# A nanobody against a helical site on a Thermotogae cytoplasmic protein

A leucine on a helix lay at the centre of the site, with acidic side chains to one side and a histidine and an arginine to the other. The target was a cytoplasmic protein from Thermotogae, possibly a single domain of it, and the binder was a nanobody. All structures and binding effects described here were inferred by computation rather than observed.

Target sequence: MERVIVTIEASMEGTVDNFLLMRHRDVEYLKEALVTDDFERMMEIVKNLNNEGRCCGFDFIASIGTKLFAAASEKNKLAAEICVDLFSWYMTRIRTEVFGE

Starting nanobody: QVQLVETGGGLVQTGGSLRLSCKASGRTSSIVTVGWFRQAPGKERDFVAKIIPLLERRTYADSVKGRFTISRDNASNMVYLLMNNLKPEDTAVYYCAATVGNLPRGTKPSEYDYWGQGTQVTVSS

Backbone model:
Amino acid sequence: MERVIVTIEASMEGTVDNFLLMRHRDVEYLKEALVTDDFERMMEIVKNLNNEGRCCGFDFIASIGTKLFAAASEKNKLAAEICVDLFSWYMTRIRTEVFGE
Amino acid sequence: QVQLVETGGGLVQTGGSLRLSCKASGRTSSIVTVGWFRQAPGKERDFVAKIIPLLERRTYADSVKGRFTISRDNASNMVYLLMNNLKPEDTAVYYCAATVGNLPRGTKPSEYDYWGQGTQVTVSS
Repeated sequence: MERVIVTIEASMEGTVDNFLLMRHRDVEYLKEALVTDDFERMMEIVKNLNNEGRCCGFDFIASIGTKLFAAASEKNKLAAEICVDLFSWYMTRIRTEVFGE
Repeated sequence: QVQLVETGGGLVQTGGSLRLSCKASGRTSSIVTVGWFRQAPGKERDFVAKIIPLLERRTYADSVKGRFTISRDNASNMVYLLMNNLKPEDTAVYYCAATVGNLPRGTKPSEYDYWGQGTQVTVSS
């Protein structure tokens, strides 16, 4: 399995682990929202993801959050599905390594 | 909702090895973190190791790094603690613990939702 490696500071390990577990949950909830065409729920799930992703060092996740929010606000299901698929794909490939270890 | 049962404890010589097993049953899909703790007589329950399977994160207490290995078998819902190069200081009752829900837990016993009954490990001089 090809991995996306993100290096983090030791002091951030717990914060990053919490962040990534929440994103795993977000992907599951977004998949549910797609089944029910619940675009408002999609927006609610990702509304802060841009800021949170940047704060934790995950710019790609932040970018996905911005694009998914826009797609959901336009009720563009195809664009939203592509974003959720990309988010899901990325979450299965992330591995973090502590800097200097 | 979740039940944990430890096995594999016993008496071993200094320098020896044991593998503890933790079998989870019930609503095991909700488990986020599995941890091992130990309690020596008259002491508080201390962190040994934890695993967060979704993140492939393994964390160890400094006192056991390099000697103990935590692992998980996804197919059997088993979590193992392989203990090598055992010392008398490792003598304790070892507990398996689990968290459920949305957030991982750290290294404090109060952060874990479910606990096993414990298994005795005794390391002789």

Residues are numbered sequentially along each chain, without an antibody scheme. Initially, that leucine, target Leu21, was surrounded by binder Val32 from CDR1, Ile52, Leu54 and Leu55 from CDR2, and Pro104 from CDR3. Each mutant was made from, and compared with, the best design so far, termed the baseline.

## The loops around the target helix

With tryptophan in place of Arg57 in CDR2, the modelled interface deteriorated sharply. The arginine had formed salt bridges with target Glu13 and Asp17 and a hydrogen bond to Thr96. The mutant could not be placed reliably, plausibly because a bulky, neutral ring cannot balance those acids.

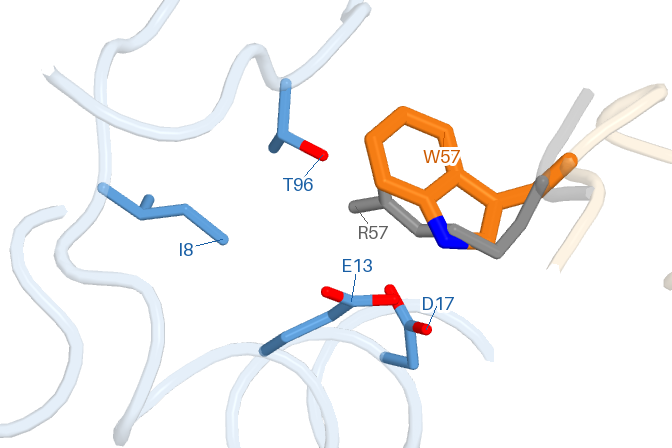
Tryptophan (orange) in place of Arg57 (gray), laid onto the earlier pose near target Glu13, Asp17 and Thr96 (blue). Only one of the repeated predictions is pictured each time, with dashes for its possible hydrogen bonds; the text follows the consensus of the predictions, so the two can differ.

The next mutant combined tryptophan in place of Ser30, tyrosine in place of Leu55 and asparagine in place of Pro104, and the modelled interface deteriorated greatly. Ser30 in CDR1 had made no stable contact, whereas Leu55 had rested against target Asp17, Leu20 and Leu21, and Pro104 against Asn18 and Leu21. No dependable binding mode emerged, and no single mutation could be blamed.

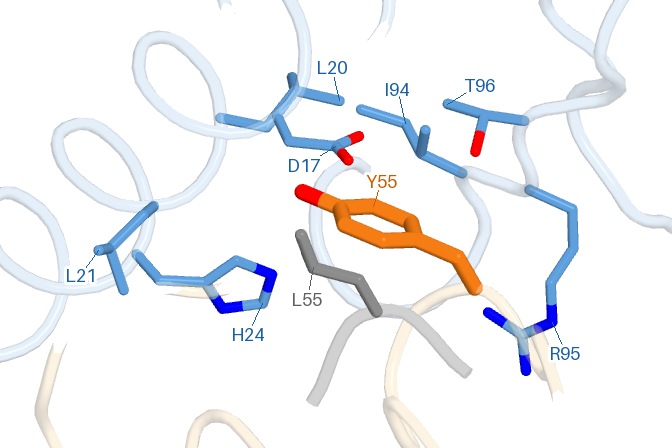
Tyrosine in place of Leu55, near target Asp17, Leu20, Leu21 and His24.

Valine in place of Ile52, together with aspartate in place of Glu56, made the modelled interface deteriorate. These CDR2 residues had respectively touched target Leu21 and paired with target Arg3. The mutant's placement was uncertain, perhaps because shorter side chains reached those partners less easily.

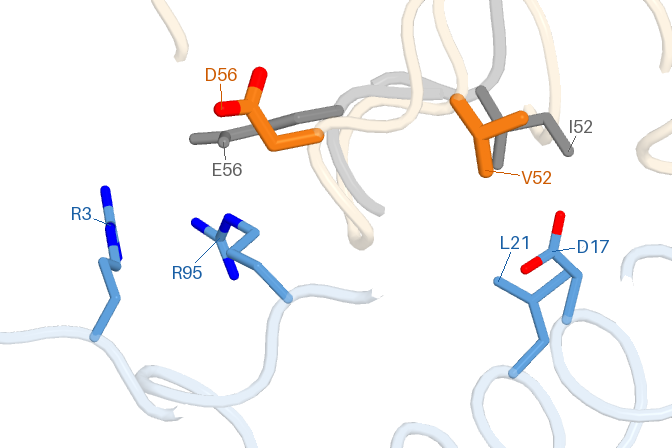
Aspartate in place of Glu56 and valine in place of Ile52, with target Arg3 and Leu21.

Isoleucine in place of Leu55 left the modelled interface essentially unchanged in quality. The isomer covered the same target residues, Asp17, Leu20 and Leu21, although binder Val32 lost touch with Leu21. The baseline was retained.

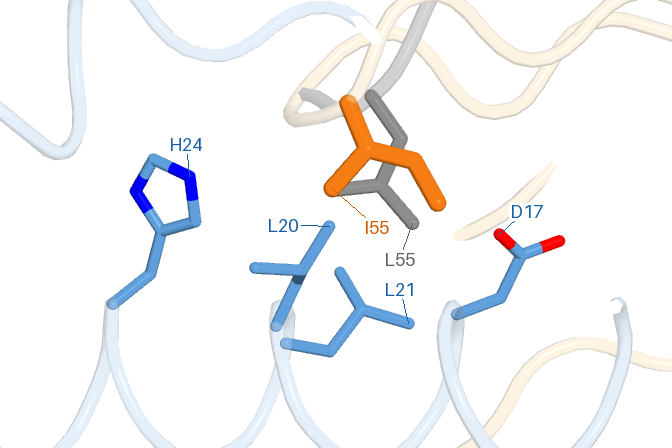
Isoleucine in place of Leu55, beside target Asp17, Leu20 and Leu21.

Phenylalanine in place of Val32 caused a large deterioration of the modelled interface. The valine had leaned on target Leu21, and the mutant found no convincing orientation, suggesting too little room for a ring.

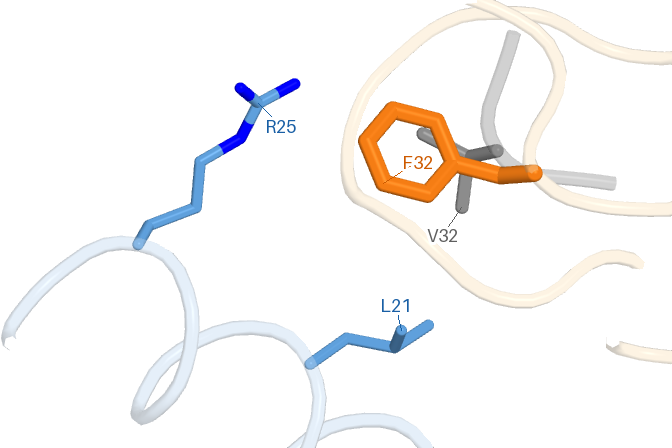
Phenylalanine in place of Val32, near target Leu21 and Arg25.

## CDR3 and the polar rim

When aspartate in place of Glu56 was paired with valine in place of Pro104, the modelled interface deteriorated. The salt bridge to target Arg3 and the proline's packing against target Asn18 and Leu21 were both at stake, but the complex was too uncertain to show what became of them. The starting design remained the baseline.

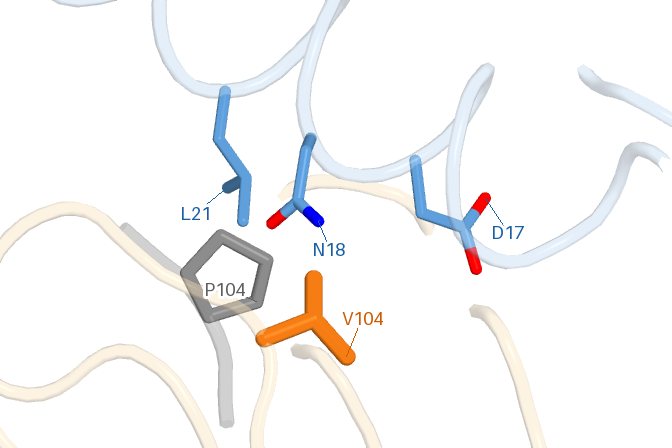
Valine in place of Pro104, near target Asp17, Asn18 and Leu21.

Another mutant carried tryptophan in place of Glu56, arginine in place of Thr59 and glutamate in place of Asn102, and the modelled interface improved. In CDR2, position 56 exchanged its salt bridge with target Arg3 for packing against Arg95, on a target strand. Thr59 had only grazed target Glu13, whereas the longer, positive Arg59 formed salt bridges with target Glu13 and Glu101. In CDR3, Glu102 lost the asparagine's hydrogen bond to target Arg25 and merely brushed that residue and Leu21. All three mutations entered the baseline, their separate contributions unresolved.

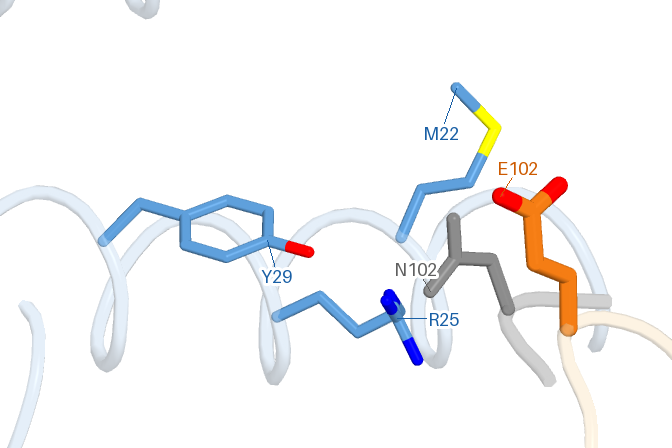
Glutamate in place of Asn102, with target Met22, Arg25 and Tyr29.

With aspartate in place of Pro104, the modelled interface improved greatly. The proline's contact with target Leu21 gave way to a backbone hydrogen bond with target Asn18. Binder Glu102 now lay against target Arg25 in a salt bridge, and binder Val32 regained the Leu21 contact it had lost in the preceding mutant. Proline restricts the backbone, so the exchange may have let CDR3 settle more favourably. This mutant became the baseline.

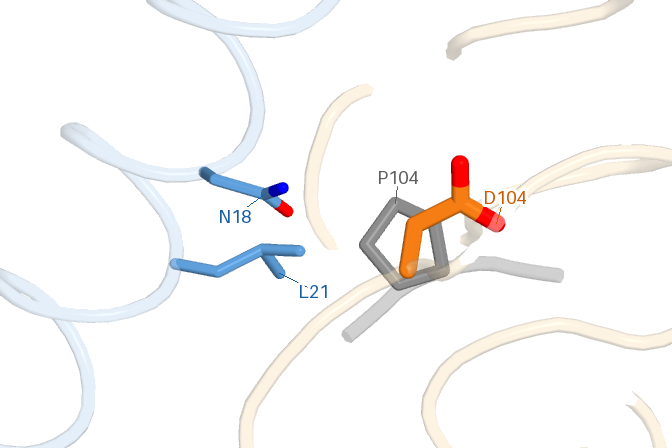
Aspartate in place of Pro104, beside target Asn18 and Leu21.

## The CDR2 face

Isoleucine in place of Leu55, now accompanied by isoleucine in place of Thr99, improved the modelled interface. Position 55 kept its partners, and position 99 in CDR3 had no lasting target contact before or after. Nearby, binder Leu54 gained a backbone hydrogen bond with target His24, and binder Trp56 reached target Thr92. A subtle shift of the loops was possible, but the cause was unclear, since Ile55 alone had been neutral in the starting design. Both mutations were carried forward.

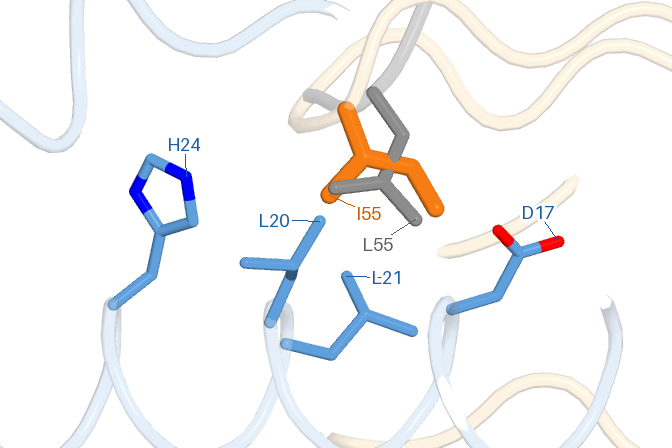
Isoleucine in place of Leu55, with target Asp17, Leu20, Leu21 and His24.

Alanine in place of Ile52 made the modelled interface deteriorate severely. Contact between this position and target Leu21 vanished, presumably because a methyl group could not span the gap, and binder Arg59 no longer lay against target Glu13.

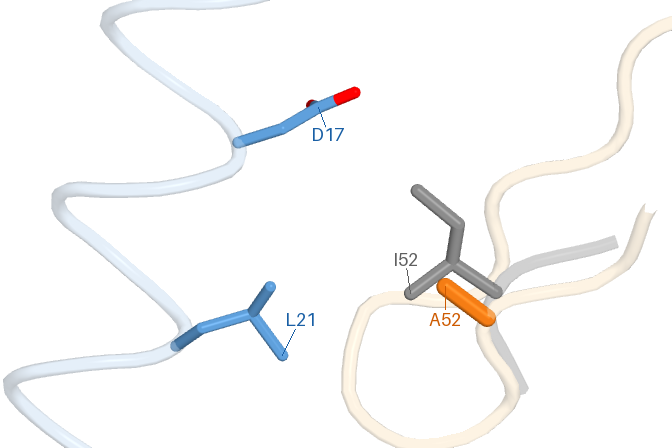
Alanine in place of Ile52, near target Asp17 and Leu21.

Tryptophan in place of Arg59 brought a steep deterioration of the modelled interface. The ring still touched target Glu13 and added a hydrogen bond to target Asp17, which binder Ile52 also reached, but the Glu13 salt bridge was gone. Charge pairing apparently mattered more here than added contact.

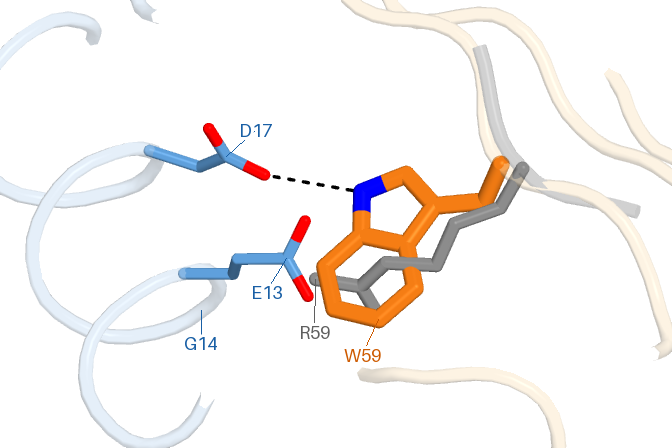
Tryptophan in place of Arg59, beside target Glu13, Gly14 and Asp17.

With leucine in place of Ile55 and aspartate in place of Trp56, the modelled interface deteriorated. Leucine kept the same partners, while Asp56 formed a salt bridge with target Arg95 where tryptophan had covered Thr92 and Arg95. Binder Ile52 gained contact with target Asp17, but binder Leu54 lost its hydrogen bond to target His24. The new ion pair seemed insufficient compensation, though either mutation could have been responsible.

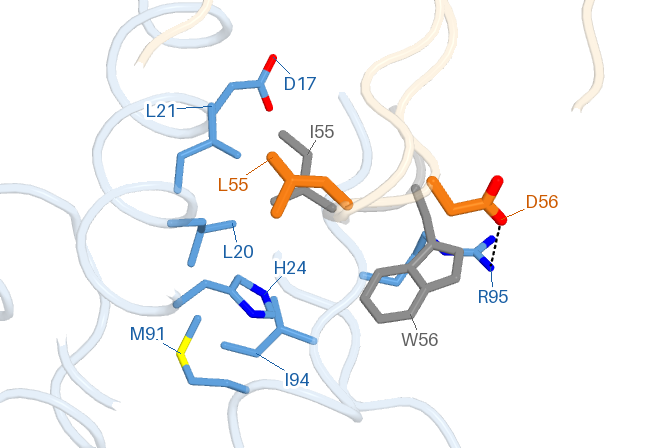
Leucine in place of Ile55 and aspartate in place of Trp56, with target Leu20, Leu21, His24 and Arg95.

## The acidic patch and its neighbours

Tyrosine in place of Arg57 caused the modelled interface to deteriorate sharply. The arginine had bridged target Glu13 and Asp17 while hydrogen bonding to Thr96, including its backbone. The mutant had no reliable placement, consistent with a neutral ring being unable to sustain this network.

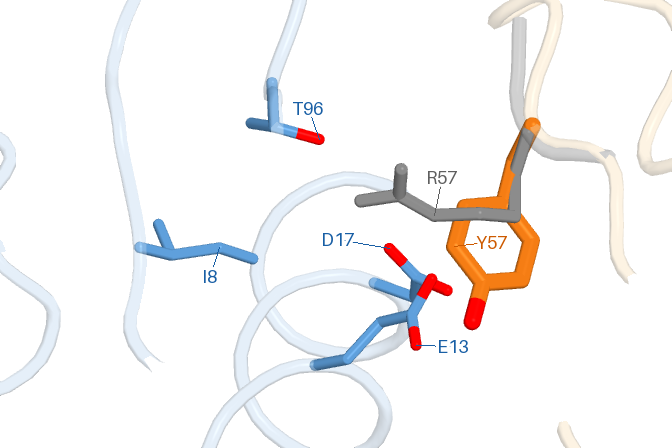
Tyrosine in place of Arg57, superimposed on the earlier pose near target Glu13, Asp17 and Thr96.

Leucine in place of Ile55, tyrosine in place of Arg57 and leucine in place of Asp104 together produced a large deterioration of the modelled interface. They altered residues that had engaged target Leu21, the acidic pair and Asn18, respectively, and no trustworthy complex resulted. Tyr57 had been damaging alone, so little could be learned about the others.

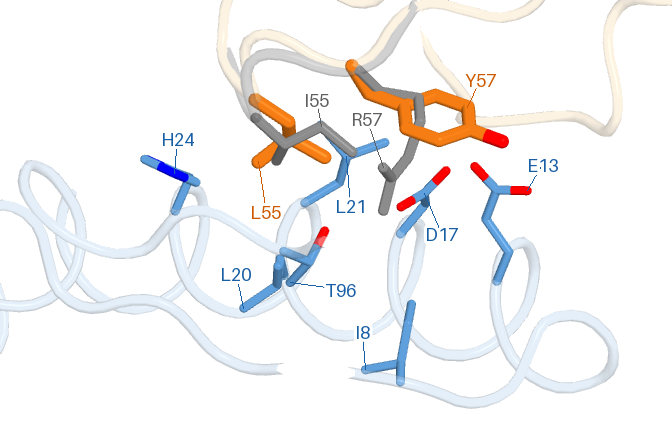
Tyrosine in place of Arg57 and leucine in place of Ile55, laid onto the earlier pose with target Glu13, Asp17, Leu20 and Leu21.

Given asparagine in place of Ile55 and tyrosine in place of Glu102, the modelled interface deteriorated greatly. A polar amide replaced the hydrocarbon that had faced target Leu20 and Leu21, and target Arg25 lost its acidic partner. Either change might explain why the binder's position became uncertain.

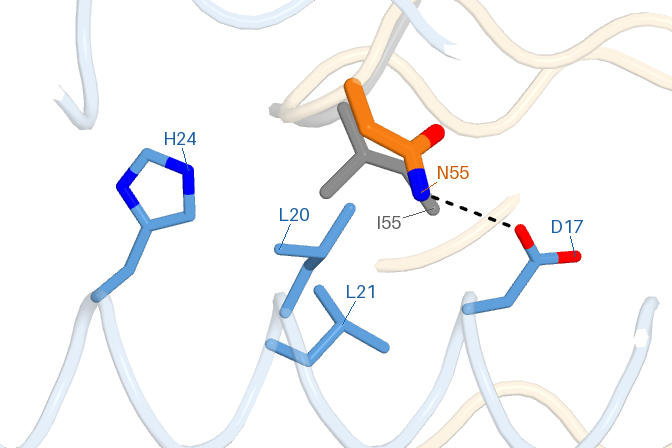
Asparagine in place of Ile55, near target Asp17, Leu20 and Leu21.

Glutamine in place of Arg57 made the modelled interface deteriorate. A hydrogen bond to target Thr96 survived, but the salt bridges to Glu13 and Asp17 did not. New contacts from binder Ile52, Trp56 and Lys65 to target Asp17, His24 and Glu101, respectively, did not make up the difference. A flexible polar chain probably preserved more of arginine's role than the aromatic rings had.

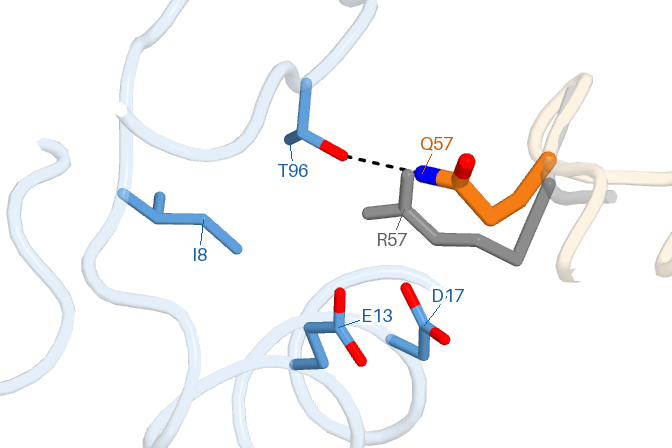
Glutamine in place of Arg57, beside target Glu13, Asp17 and Thr96.

When tyrosine in place of Arg57 was joined by serine in place of Leu103, the modelled interface deteriorated severely. Leu103 in CDR3 had rested on target Asn18, and the mutant could not be positioned with confidence. Loss of the arginine's network could have sufficed, leaving the serine's effect unknown.

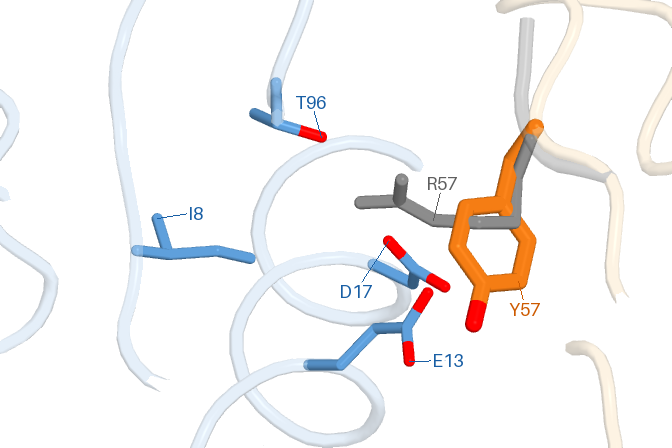
Tyrosine in place of Arg57, overlaid on the earlier pose with target Ile8, Glu13, Asp17 and Thr96.

## The whole interface

The best design differed from the start by Ile55, Trp56, Arg59, Ile99, Glu102 and Asp104. Its modelled interface was greatly improved and was predicted with confidence.

Final nanobody: QVQLVETGGGLVQTGGSLRLSCKASGRTSSIVTVGWFRQAPGKERDFVAKIIPLIWRRRYADSVKGRFTISRDNASNMVYLLMNNLKPEDTAVYYCAAIVGELDRGTKPSEYDYWGQGTQVTVSS

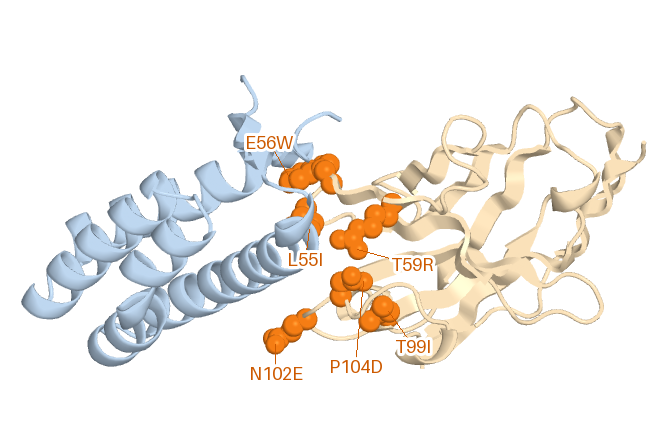
The whole final complex, with the target pale blue, the binder pale orange and side chains that differ from the start as orange spheres.

The predictions favoured an aliphatic collar around target Leu21, formed by binder Val32, Ile52, Leu54 and Ile55, with complementary charges on either side. Binder Arg57 paired with target Glu13 and Asp17, Arg59 with Glu13, and Glu102 with Arg25. They also favoured aspartate at binder position 104 beside target Asn18, and tryptophan at 56 against target Thr92 and Arg95, although Trp56 and Glu102 were never tested alone. The changes to avoid, on these predictions, were a ring at binder position 32, a very small side chain at 52, and the loss of either arginine at 57 or 59, especially to an aromatic residue.